The target was an XRE family transcriptional regulator from Pseudomonadota, possibly represented by just one of its domains. The site was a group of strands and adjoining loops, and the binder was a nanobody, numbered here sequentially along its chain.

Target sequence: MLKTGSNAPIEDDKSLERALGHQVRTLRRERDLSLADLAAAAGISHGMVSKIENGQISPSLATINALARALNVPITTLFAAFEESRDCSYVRKGTGVVIERRGTKVGHIYELLGAGIRGETVLEPYLITLEEDAEAYTGFRHAGVEFIFMLSGEVRYHHAGQDYHLKPGDALLFDAEALHGPRELIERPMTYLSIIAYPRT

Starting nanobody: DVQLQESGGGLVQAGGSLRLSCAASGSIDSFINLGWWRQAPGKEREFVARIINGSIIKLADSVKGRFTISIDSAENTLALQMNRLKPEDTAVYYCFAGGLGNYWGQGTQVTVSS

Modelled complex:
Amino acid sequence: MLKTGSNAPIEDDKSLERALGHQVRTLRRERDLSLADLAAAAGISHGMVSKIENGQISPSLATINALARALNVPITTLFAAFEESRDCSYVRKGTGVVIERRGTKVGHIYELLGAGIRGETVLEPYLITLEEDAEAYTGFRHAGVEFIFMLSGEVRYHHAGQDYHLKPGDALLFDAEALHGPRELIERPMTYLSIIAYPRT
Amino acid sequence: DVQLQESGGGLVQAGGSLRLSCAASGSIDSFINLGWWRQAPGKEREFVARIINGSIIKLADSVKGRFTISIDSAENTLALQMNRLKPEDTAVYYCFAGGLGNYWGQGTQVTVSS
């Protein structure tokens, strides 16, 4: 589980009320309901619905539940826009999850350095170590783009029919849907940063 | 410019113990790939032990159960505790540090007499 960042101090002390109000209005309009229609269905005054939609009051939990029922949505849907908080993933040195990637490649260790950021793009940052018994493998392919930054060791790295010599400090940014991977393990021990970015599906 | 200096080598009887230390000119915690390799006369340098990113420890099969690798952040050293030493452990032992570069120490001699 990764710790998410929330909004720090804000000038707007009614941001939750505004998000709630905007969502109520959006859902009401999607259902072709007037303010009066929603008010009647929720059992509250027209003026109350208007104030809620404009972010002018903090409605009670009972009122929020009545609105959710009237709009025929789960109560959590009323807060979906506010739940889009500013995510942050913090991984201390050595506490990343070690995961197996692309099956059982001997000597290829992946440590995940962060995860759980919502949005249209998934970003997977890995610290990759090729151990002393690692074997070269150029058959990796996956969606998105990949960035590699060499930290220690030396490798001849293959991408789409071309090879690139990577020494500490060298980088490679490439289309990951083409075949790629370490073709020659020139100097061990080696580690590199790998960042993979792809659309969320 | 990173400099590594090994210490703690010497002559020891079989079955004995030694503790090697590796001091770095910069913070040892800034390196990602730390370890020990050794080279016996007439042989190629071989892996002994390493610690990756402070937490992933690997040991060569020949030393598992006898050697322990650790980082002492307070003393800024990488250590190798070697127990139940055998004549086959006789070698020059090298410290390695990796992270925006590959750095090797000059080595320390370990000799295990029968």

The site combined nonpolar target residues such as Leu127, Leu151 and Pro189 with charged ones such as Lys93, Glu111, Glu131 and Glu132. All structures and binding effects below were model predictions, and experiments might show something different.

## Round 1: Asp29Glu and Gly101Glu

The starting nanobody was the first baseline. Its CDR1 residue Asp29 hydrogen-bonded through its backbone to target Lys93, while Gly101 in CDR3 formed a backbone-to-backbone bond with target Leu151. Both were replaced with glutamate.

Predicted affinity increased, and the pair entered the baseline. Glu29 kept the Lys93 bond, but Glu101 had no persistent partner. Binder Ile52, Lys58 and Leu100 gained packing on target Pro189, Glu132 and Pro168, respectively, while binder Phe31 and Asn33 lost contacts. The benefit may have come from this resettling.

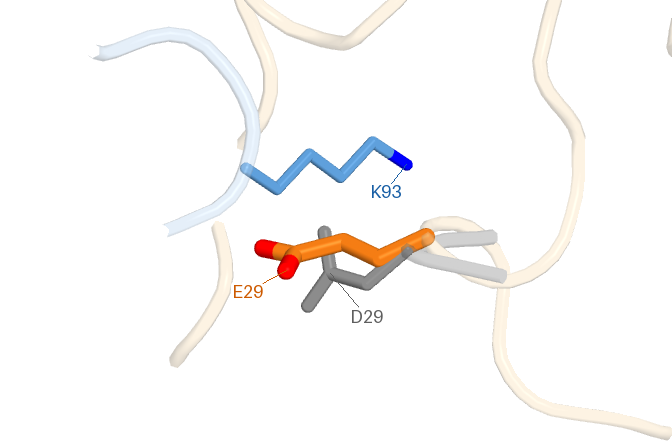
Asp29Glu beside target Lys93, with the old side chain gray, the new one orange and target residues blue. In every panel, a dashed line is a polar contact in that particular model; some don't hold up in repeat predictions, and the text doesn't count them.

## Round 2: Glu29Tyr and Ser55Arg

Binder Glu29 held the backbone bond to target Lys93, and Ser55 in CDR2 rested against target Gly94. They became tyrosine and arginine.

The variant outperformed the baseline in silico and replaced it. Tyr29 kept the bond, added another to the Lys93 backbone and packed against that residue. Arg55 hydrogen-bonded to the backbones of target Gly94 and Gly96 and formed a salt bridge with Glu111. Binder Phe31 also regained its Lys93 bond. Arginine's long, positive side chain plausibly suited backbone carbonyls beside an acid, although its contribution was not isolated.

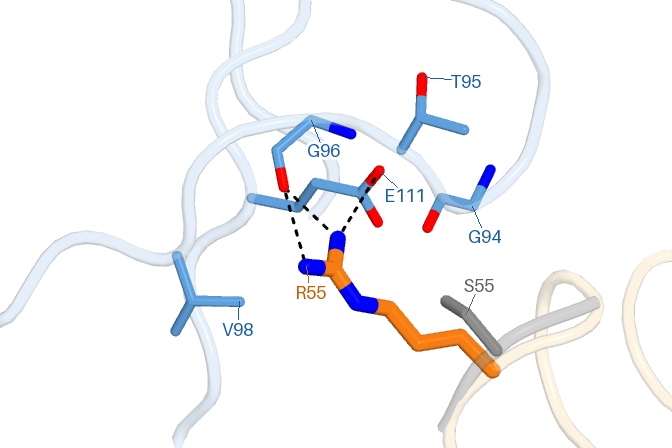
Ser55Arg with target Gly94, Thr95, Gly96, Val98 and Glu111.

## Round 3: Ile56Asn

Ile56 in CDR2 lay against target Ile109, Thr129 and Glu131. It alone was changed, to asparagine.

The replacement was predicted to be tolerated, with essentially no change, and the baseline stood. Asn56 only grazed Ile109 and Thr129, suggesting that the isoleucine's packing had contributed little on this partly polar surface.

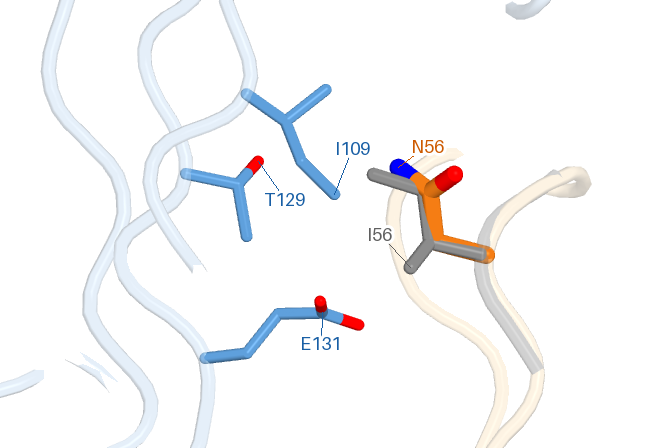
Ile56Asn with target Ile109, Thr129 and Glu131.

## Round 4: Tyr29Asp, Ile56Asn and Gly99Leu

Binder Tyr29, which bonded to and packed against target Lys93, returned to aspartate. Ile56, on target Ile109, Thr129 and Glu131, again became asparagine. Gly99 in CDR3, which skimmed target Leu151, Ser152 and Pro168, became leucine.

The calculation favored the combination, and all three replacements were carried forward. Asp29 retained only the backbone bond, Asn56 made glancing contact, and Leu99 packed against Leu151. That leucine pairing could bury nonpolar surface and was the likeliest source of the gain, though the round could not separate the replacements.

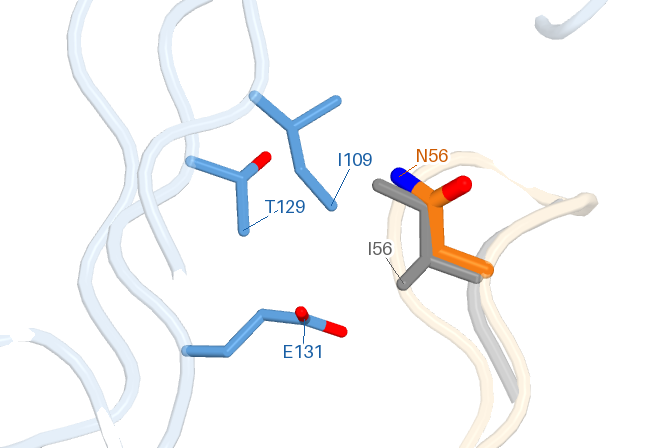
Ile56Asn shown against target Ile109, Thr129 and Glu131.

## Round 5: Ile52Ala and Leu100Gln

Ile52 in CDR2 sat on target Thr129 and Pro189. Leu100 in CDR3 leaned on target Pro168 and shared a backbone hydrogen bond with Leu151. They became alanine and glutamine.

This was a far poorer predicted binder, and the baseline was kept. No reliable pose emerged. Shortening one nonpolar side chain and making the other polar probably weakened packing, but either could have dominated.

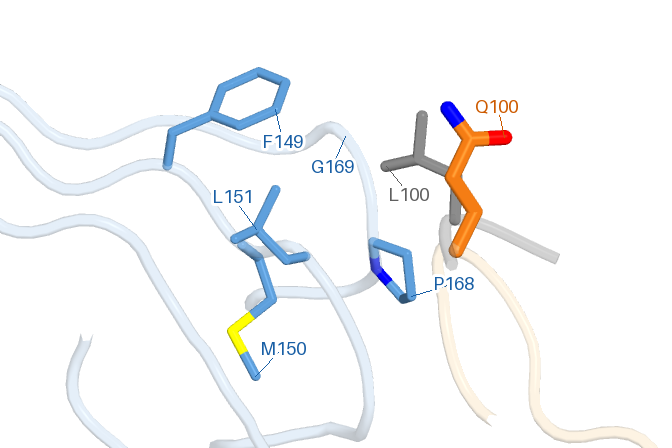
Leu100Gln with target Phe149, Met150, Leu151, Pro168 and Gly169.

## Round 6: Ser30Trp and Lys58Asn

Ser30 in CDR1, which just brushed target Lys93, became tryptophan. Lys58 in CDR2, which lay against target Glu132, became asparagine.

The pair was strongly disfavored by the calculation and was dropped. The nanobody could not be placed with confidence. The bulky ring may have crowded the Lys93 loop, or the acidic patch may have needed the lysine's charge.

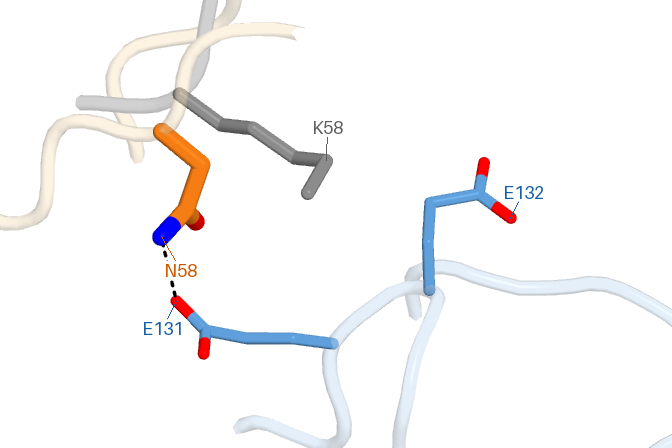
Lys58Asn with target Glu131 and Glu132.

## Round 7: Lys58Asp and Leu99Ile

Binder Lys58, against target Glu132, was changed to aspartate, and Leu99, against target Leu151, to isoleucine.

Predicted affinity decreased sharply, leaving the baseline in place. The binding pose was uncertain. An aspartate facing glutamates would be expected to repel them, although isoleucine's branching near the backbone could also have disturbed CDR3.

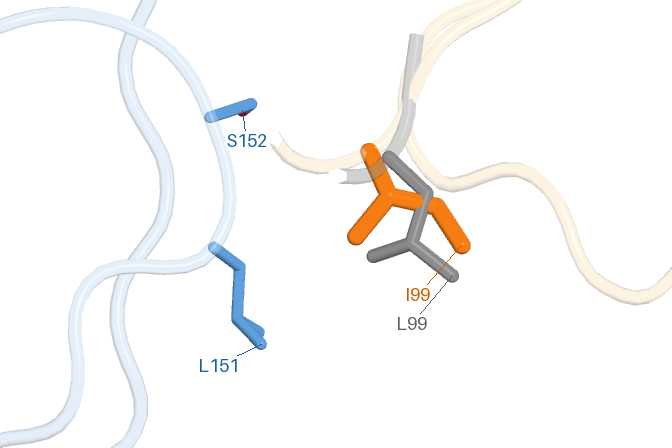
Leu99Ile near target Leu151 and Ser152, with the variant overlaid on the baseline's pose.

## Round 8: Arg50Gly, Asn56Met and Lys58Asn

In CDR2, Arg50 formed salt bridges with target Glu131 and Glu132, Asn56 grazed Ile109 and Thr129, and Lys58 rested on Glu132. They became glycine, methionine and asparagine, respectively.

The variant underperformed badly in silico and was set aside. It had no dependable pose. Removing the positive charges facing the glutamates offered a likely explanation, though no single replacement could be blamed.

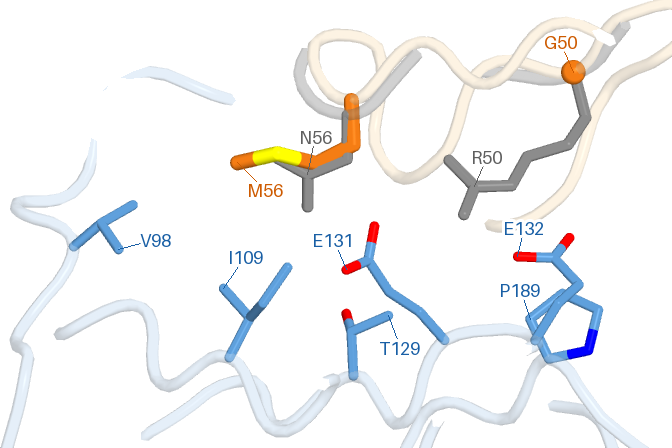
Asn56Met and Arg50Gly with target Val98, Ile109, Thr129, Glu131, Glu132 and Pro189, overlaid on the baseline's pose.

## Round 9: Asp29Asn, Leu99Gln and Leu100Asn

Binder Asp29, bonded through its backbone to target Lys93, became asparagine. Leu99, packed on target Leu151, became glutamine. Leu100, bonded to the Leu151 backbone and packed on Pro168, became asparagine.

The set was predicted to be severely damaging and was not adopted. Asn29 preserved its bond, but Gln99 and Asn100 only skimmed the target, the backbone bond to Leu151 disappeared, and binder Arg55 lost its packing on target Glu111. Polar amides were probably poor partners for the leucine and proline surface.

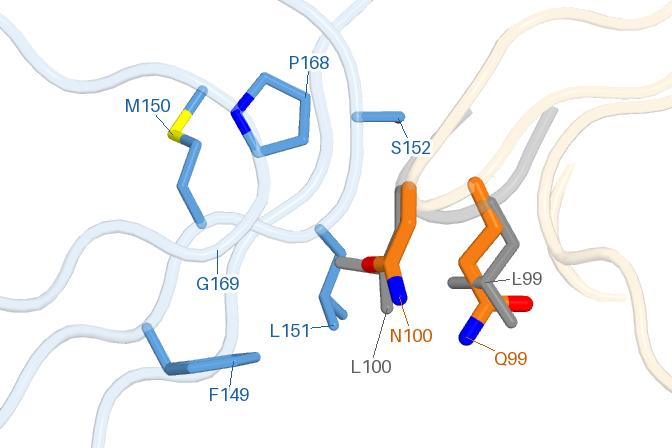
Leu100Asn and Leu99Gln with target Phe149, Met150, Leu151, Ser152, Pro168 and Gly169.

## Round 10: Glu101Gly

Glu101 in CDR3 had no lasting contact with the target. It was returned to the original glycine.

Predicted affinity decreased by a wide margin, so the glutamate stayed. Gly101 lightly touched target Leu151 and Pro168. Binder Leu100 shifted from Pro168 to Phe149, Ile32 and Arg55 lost packing, Lys58 gained a salt bridge, and Asn102 gained a hydrogen bond. These mixed changes did not explain so large a loss. Glycine may have made CDR3 too flexible.

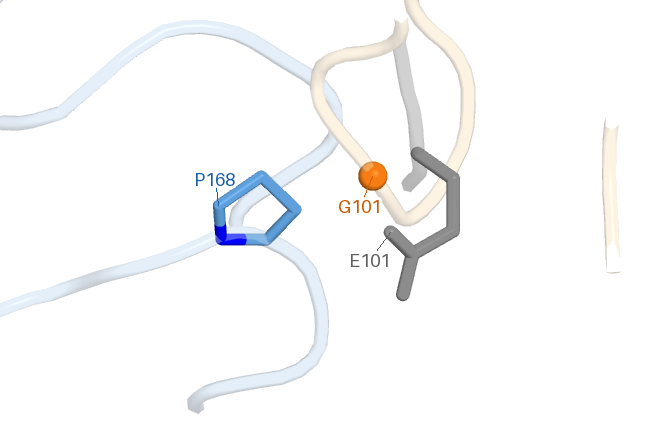
Glu101Gly with target Pro168.

## Round 11: Asp29Trp and Ser30Tyr

In CDR1, Asp29 bonded through its backbone to target Lys93, and Ser30 brushed the same residue. They became tryptophan and tyrosine.

The calculation heavily disfavored the pair, and the baseline held. No trustworthy pose was found. Tyrosine had been accommodated at position 29 earlier, so bulk at position 30, also present in round 6, was a reasonable but unproven suspect.

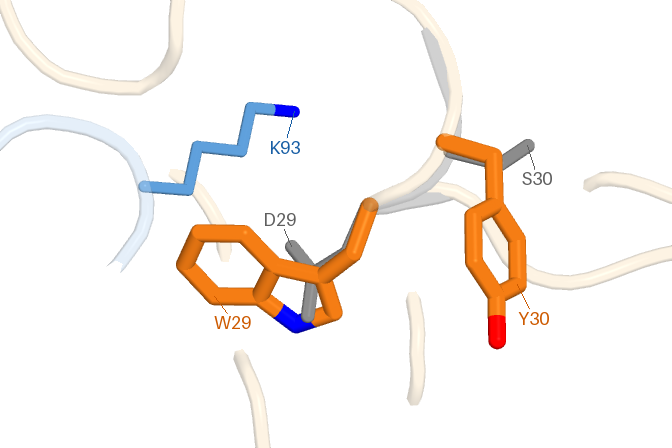
Asp29Trp and Ser30Tyr beside target Lys93, overlaid on the baseline's pose.

## Round 12: Asn33Glu

Asn33 in CDR1, in marginal contact with target Pro189, was replaced with glutamate.

The result was a poorer predicted binder and was not kept. Glu33 merely grazed target Ser152 and Pro189, and binder Arg55 lost its packing on target Glu111. A charge with no compensating partner may have been costly at this already acidic site.

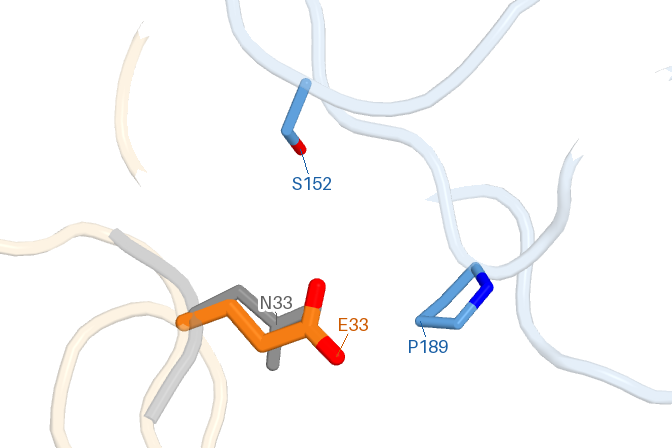
Asn33Glu with target Ser152 and Pro189.

## Round 13: Arg55Ile and Leu100Gly

Binder Arg55 bonded to the backbones of target Gly94 and Gly96 and paired with Glu111. Leu100 bonded to the target Leu151 backbone and packed on Pro168. They became isoleucine and glycine.

In silico, the variant greatly underperformed the baseline, which remained. Its placement on the target was unresolved. Isoleucine could not supply arginine's polar bonds and glycine had no side chain to pack, so both losses may have mattered.

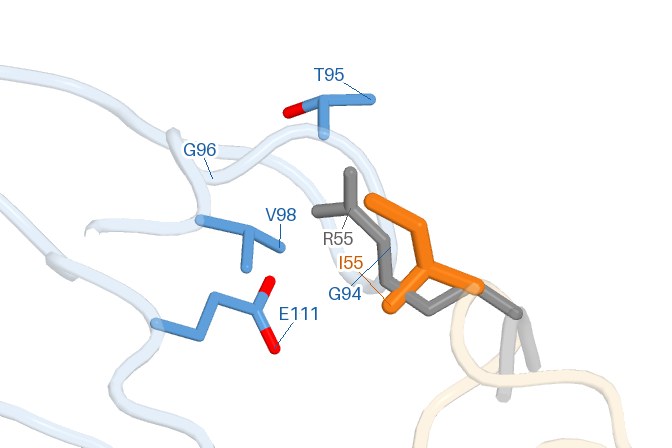
Arg55Ile with target Gly94, Thr95, Gly96, Val98 and Glu111.

## Round 14: Phe31Met and Leu100Phe

Phe31 in CDR1, bonded through its backbone to target Lys93, became methionine. Binder Leu100, on target Pro168 and bonded to the Leu151 backbone, became phenylalanine.

The pair was disfavored by the calculation and discarded. Both backbone bonds survived, and Phe100 spread across target Phe149, Leu151, Pro168 and Gly169. The contacts did not account for the decline, but they showed that broader packing need not improve a prediction.

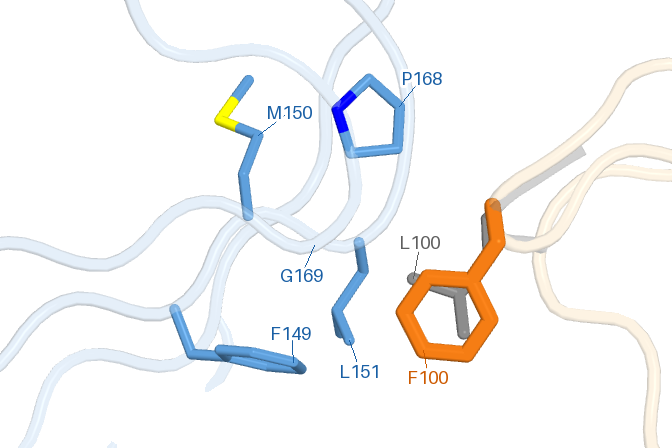
Leu100Phe with target Phe149, Met150, Leu151, Pro168 and Gly169.

## Round 15: Leu99Asn

Binder Leu99, packed against target Leu151, was changed on its own to asparagine.

The replacement was predicted to be damaging, and leucine was retained. Asn99 only brushed target Leu151, Ser152 and Pro168, much as glycine and glutamine had. This supported the inference that leucine's nonpolar packing was useful here.

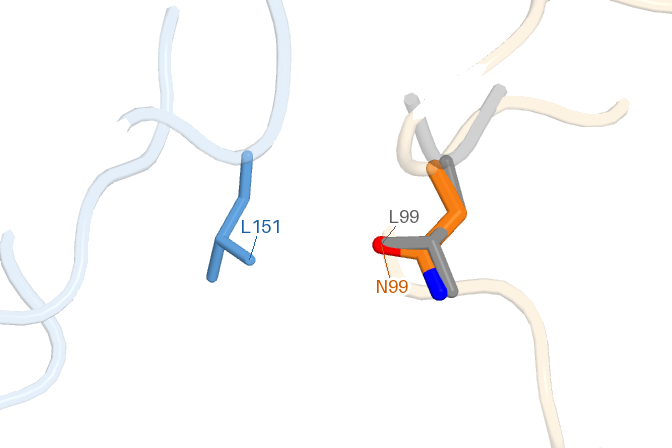
Leu99Asn with target Leu151.

## Round 16: Arg55Ser and Lys58Arg

Binder Arg55, which engaged target Gly94, Gly96 and Glu111, reverted to serine. Lys58, against target Glu132, became arginine.

Predicted affinity decreased, and the baseline was unchanged. Ser55 still bonded to and packed on Gly94 but no longer reached Gly96 or Glu111. Arg58 formed salt bridges with target Glu131, Glu132 and Asp133. These apparently failed to offset the loss of Arg55, although Arg58 was never assessed alone.

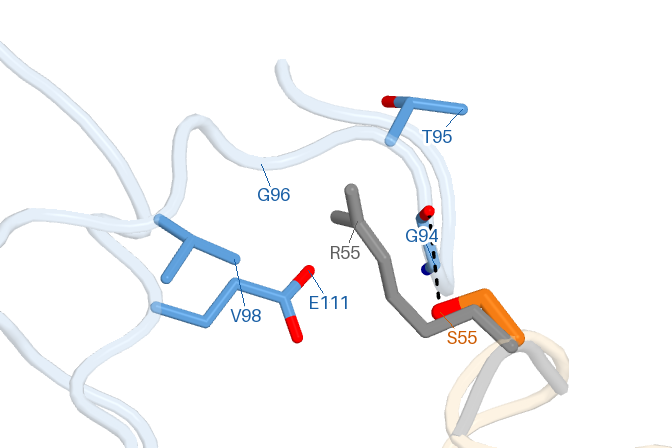
Arg55Ser with target Gly94, Thr95, Gly96, Val98 and Glu111.

## Round 17: Asn33Asp and Arg55Ser

Binder Asn33, lightly touching target Pro189, became aspartate. Arg55, with its links to target Gly94, Gly96 and Glu111, again became serine.

This was a much poorer predicted binder and was not carried forward. No convincing pose was obtained. Adding an acid while removing a base may have compounded the penalties suggested by rounds 12 and 16.

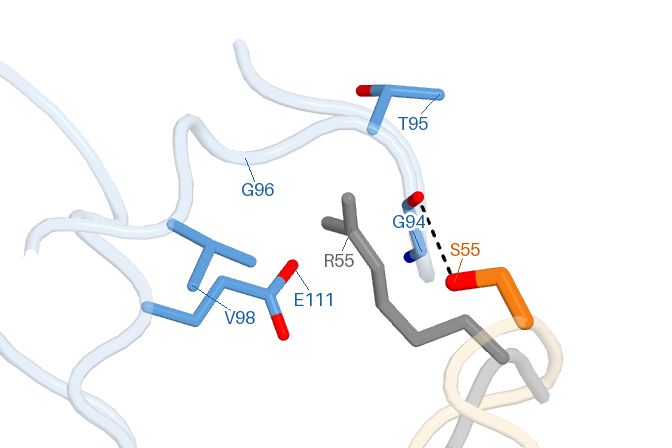
Arg55Ser shown among target Gly94, Thr95, Gly96, Val98 and Glu111.

## Round 18: Gly98Ala

Gly98 in CDR3 made no consistent contact with the target. It was replaced with alanine.

The change was predicted to be advantageous and joined the baseline. Ala98 only grazed target Ser152, too little to explain the gain. As at position 101, replacing glycine may have steadied the loop.

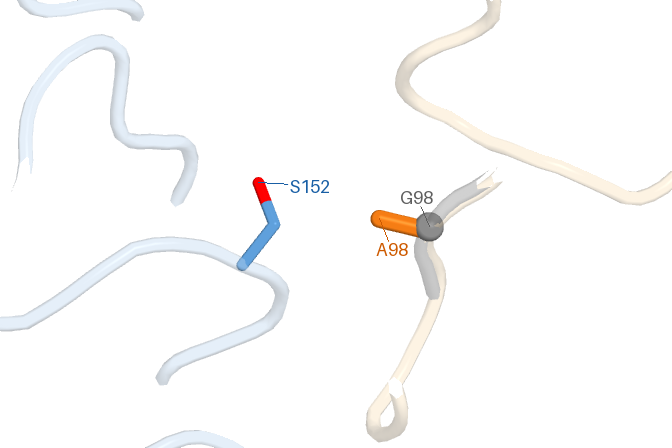
Gly98Ala with target Ser152.

## What the predictions favored

The round 18 design was the best overall, with a confidently modelled interface, and it far outperformed the starting nanobody in silico. It carried Ser55Arg, Ile56Asn, Gly98Ala, Gly99Leu and Gly101Glu.

Final nanobody: DVQLQESGGGLVQAGGSLRLSCAASGSIDSFINLGWWRQAPGKEREFVARIINGRNIKLADSVKGRFTISIDSAENTLALQMNRLKPEDTAVYYCFAALLENYWGQGTQVTVSS

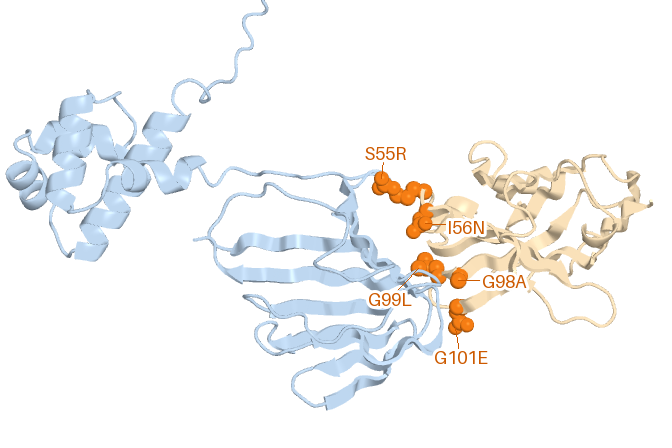
The whole final complex, with the target pale blue, the binder pale orange and side chains that differ from the start as orange spheres.

In CDR2, the predictions favored positive side chains facing the target's acids: Arg55 at Glu111 and the Gly94 to Gly96 backbone, Arg50 at Glu131 and Glu132, and Lys58 beside Glu132. Binder Ile52 packed on target Thr129 and Pro189, and Asn53 hydrogen-bonded to Glu111. Position 56 accepted isoleucine or asparagine, the latter bonding to target Glu131 in the final model.

In CDR3, they favored leucines at 99 and 100, packed on target Leu151 and Pro168, with the Leu100 backbone bonded to Leu151. Ala98 and Glu101 were preferred to glycine despite little direct contact. In CDR1, positions 29 and 31 held target Lys93 through their backbones and kept those bonds with several side chains, while Ile32 packed on Leu127 and Thr191.

The clearest things to avoid, each tested alone, were glycine at 101, asparagine at 99 and glutamate at 33. Evidence from combined replacements also argued against losing the CDR2 positive charges, shrinking Ile52, placing large rings at 30, or putting glycine or a polar side chain at 100.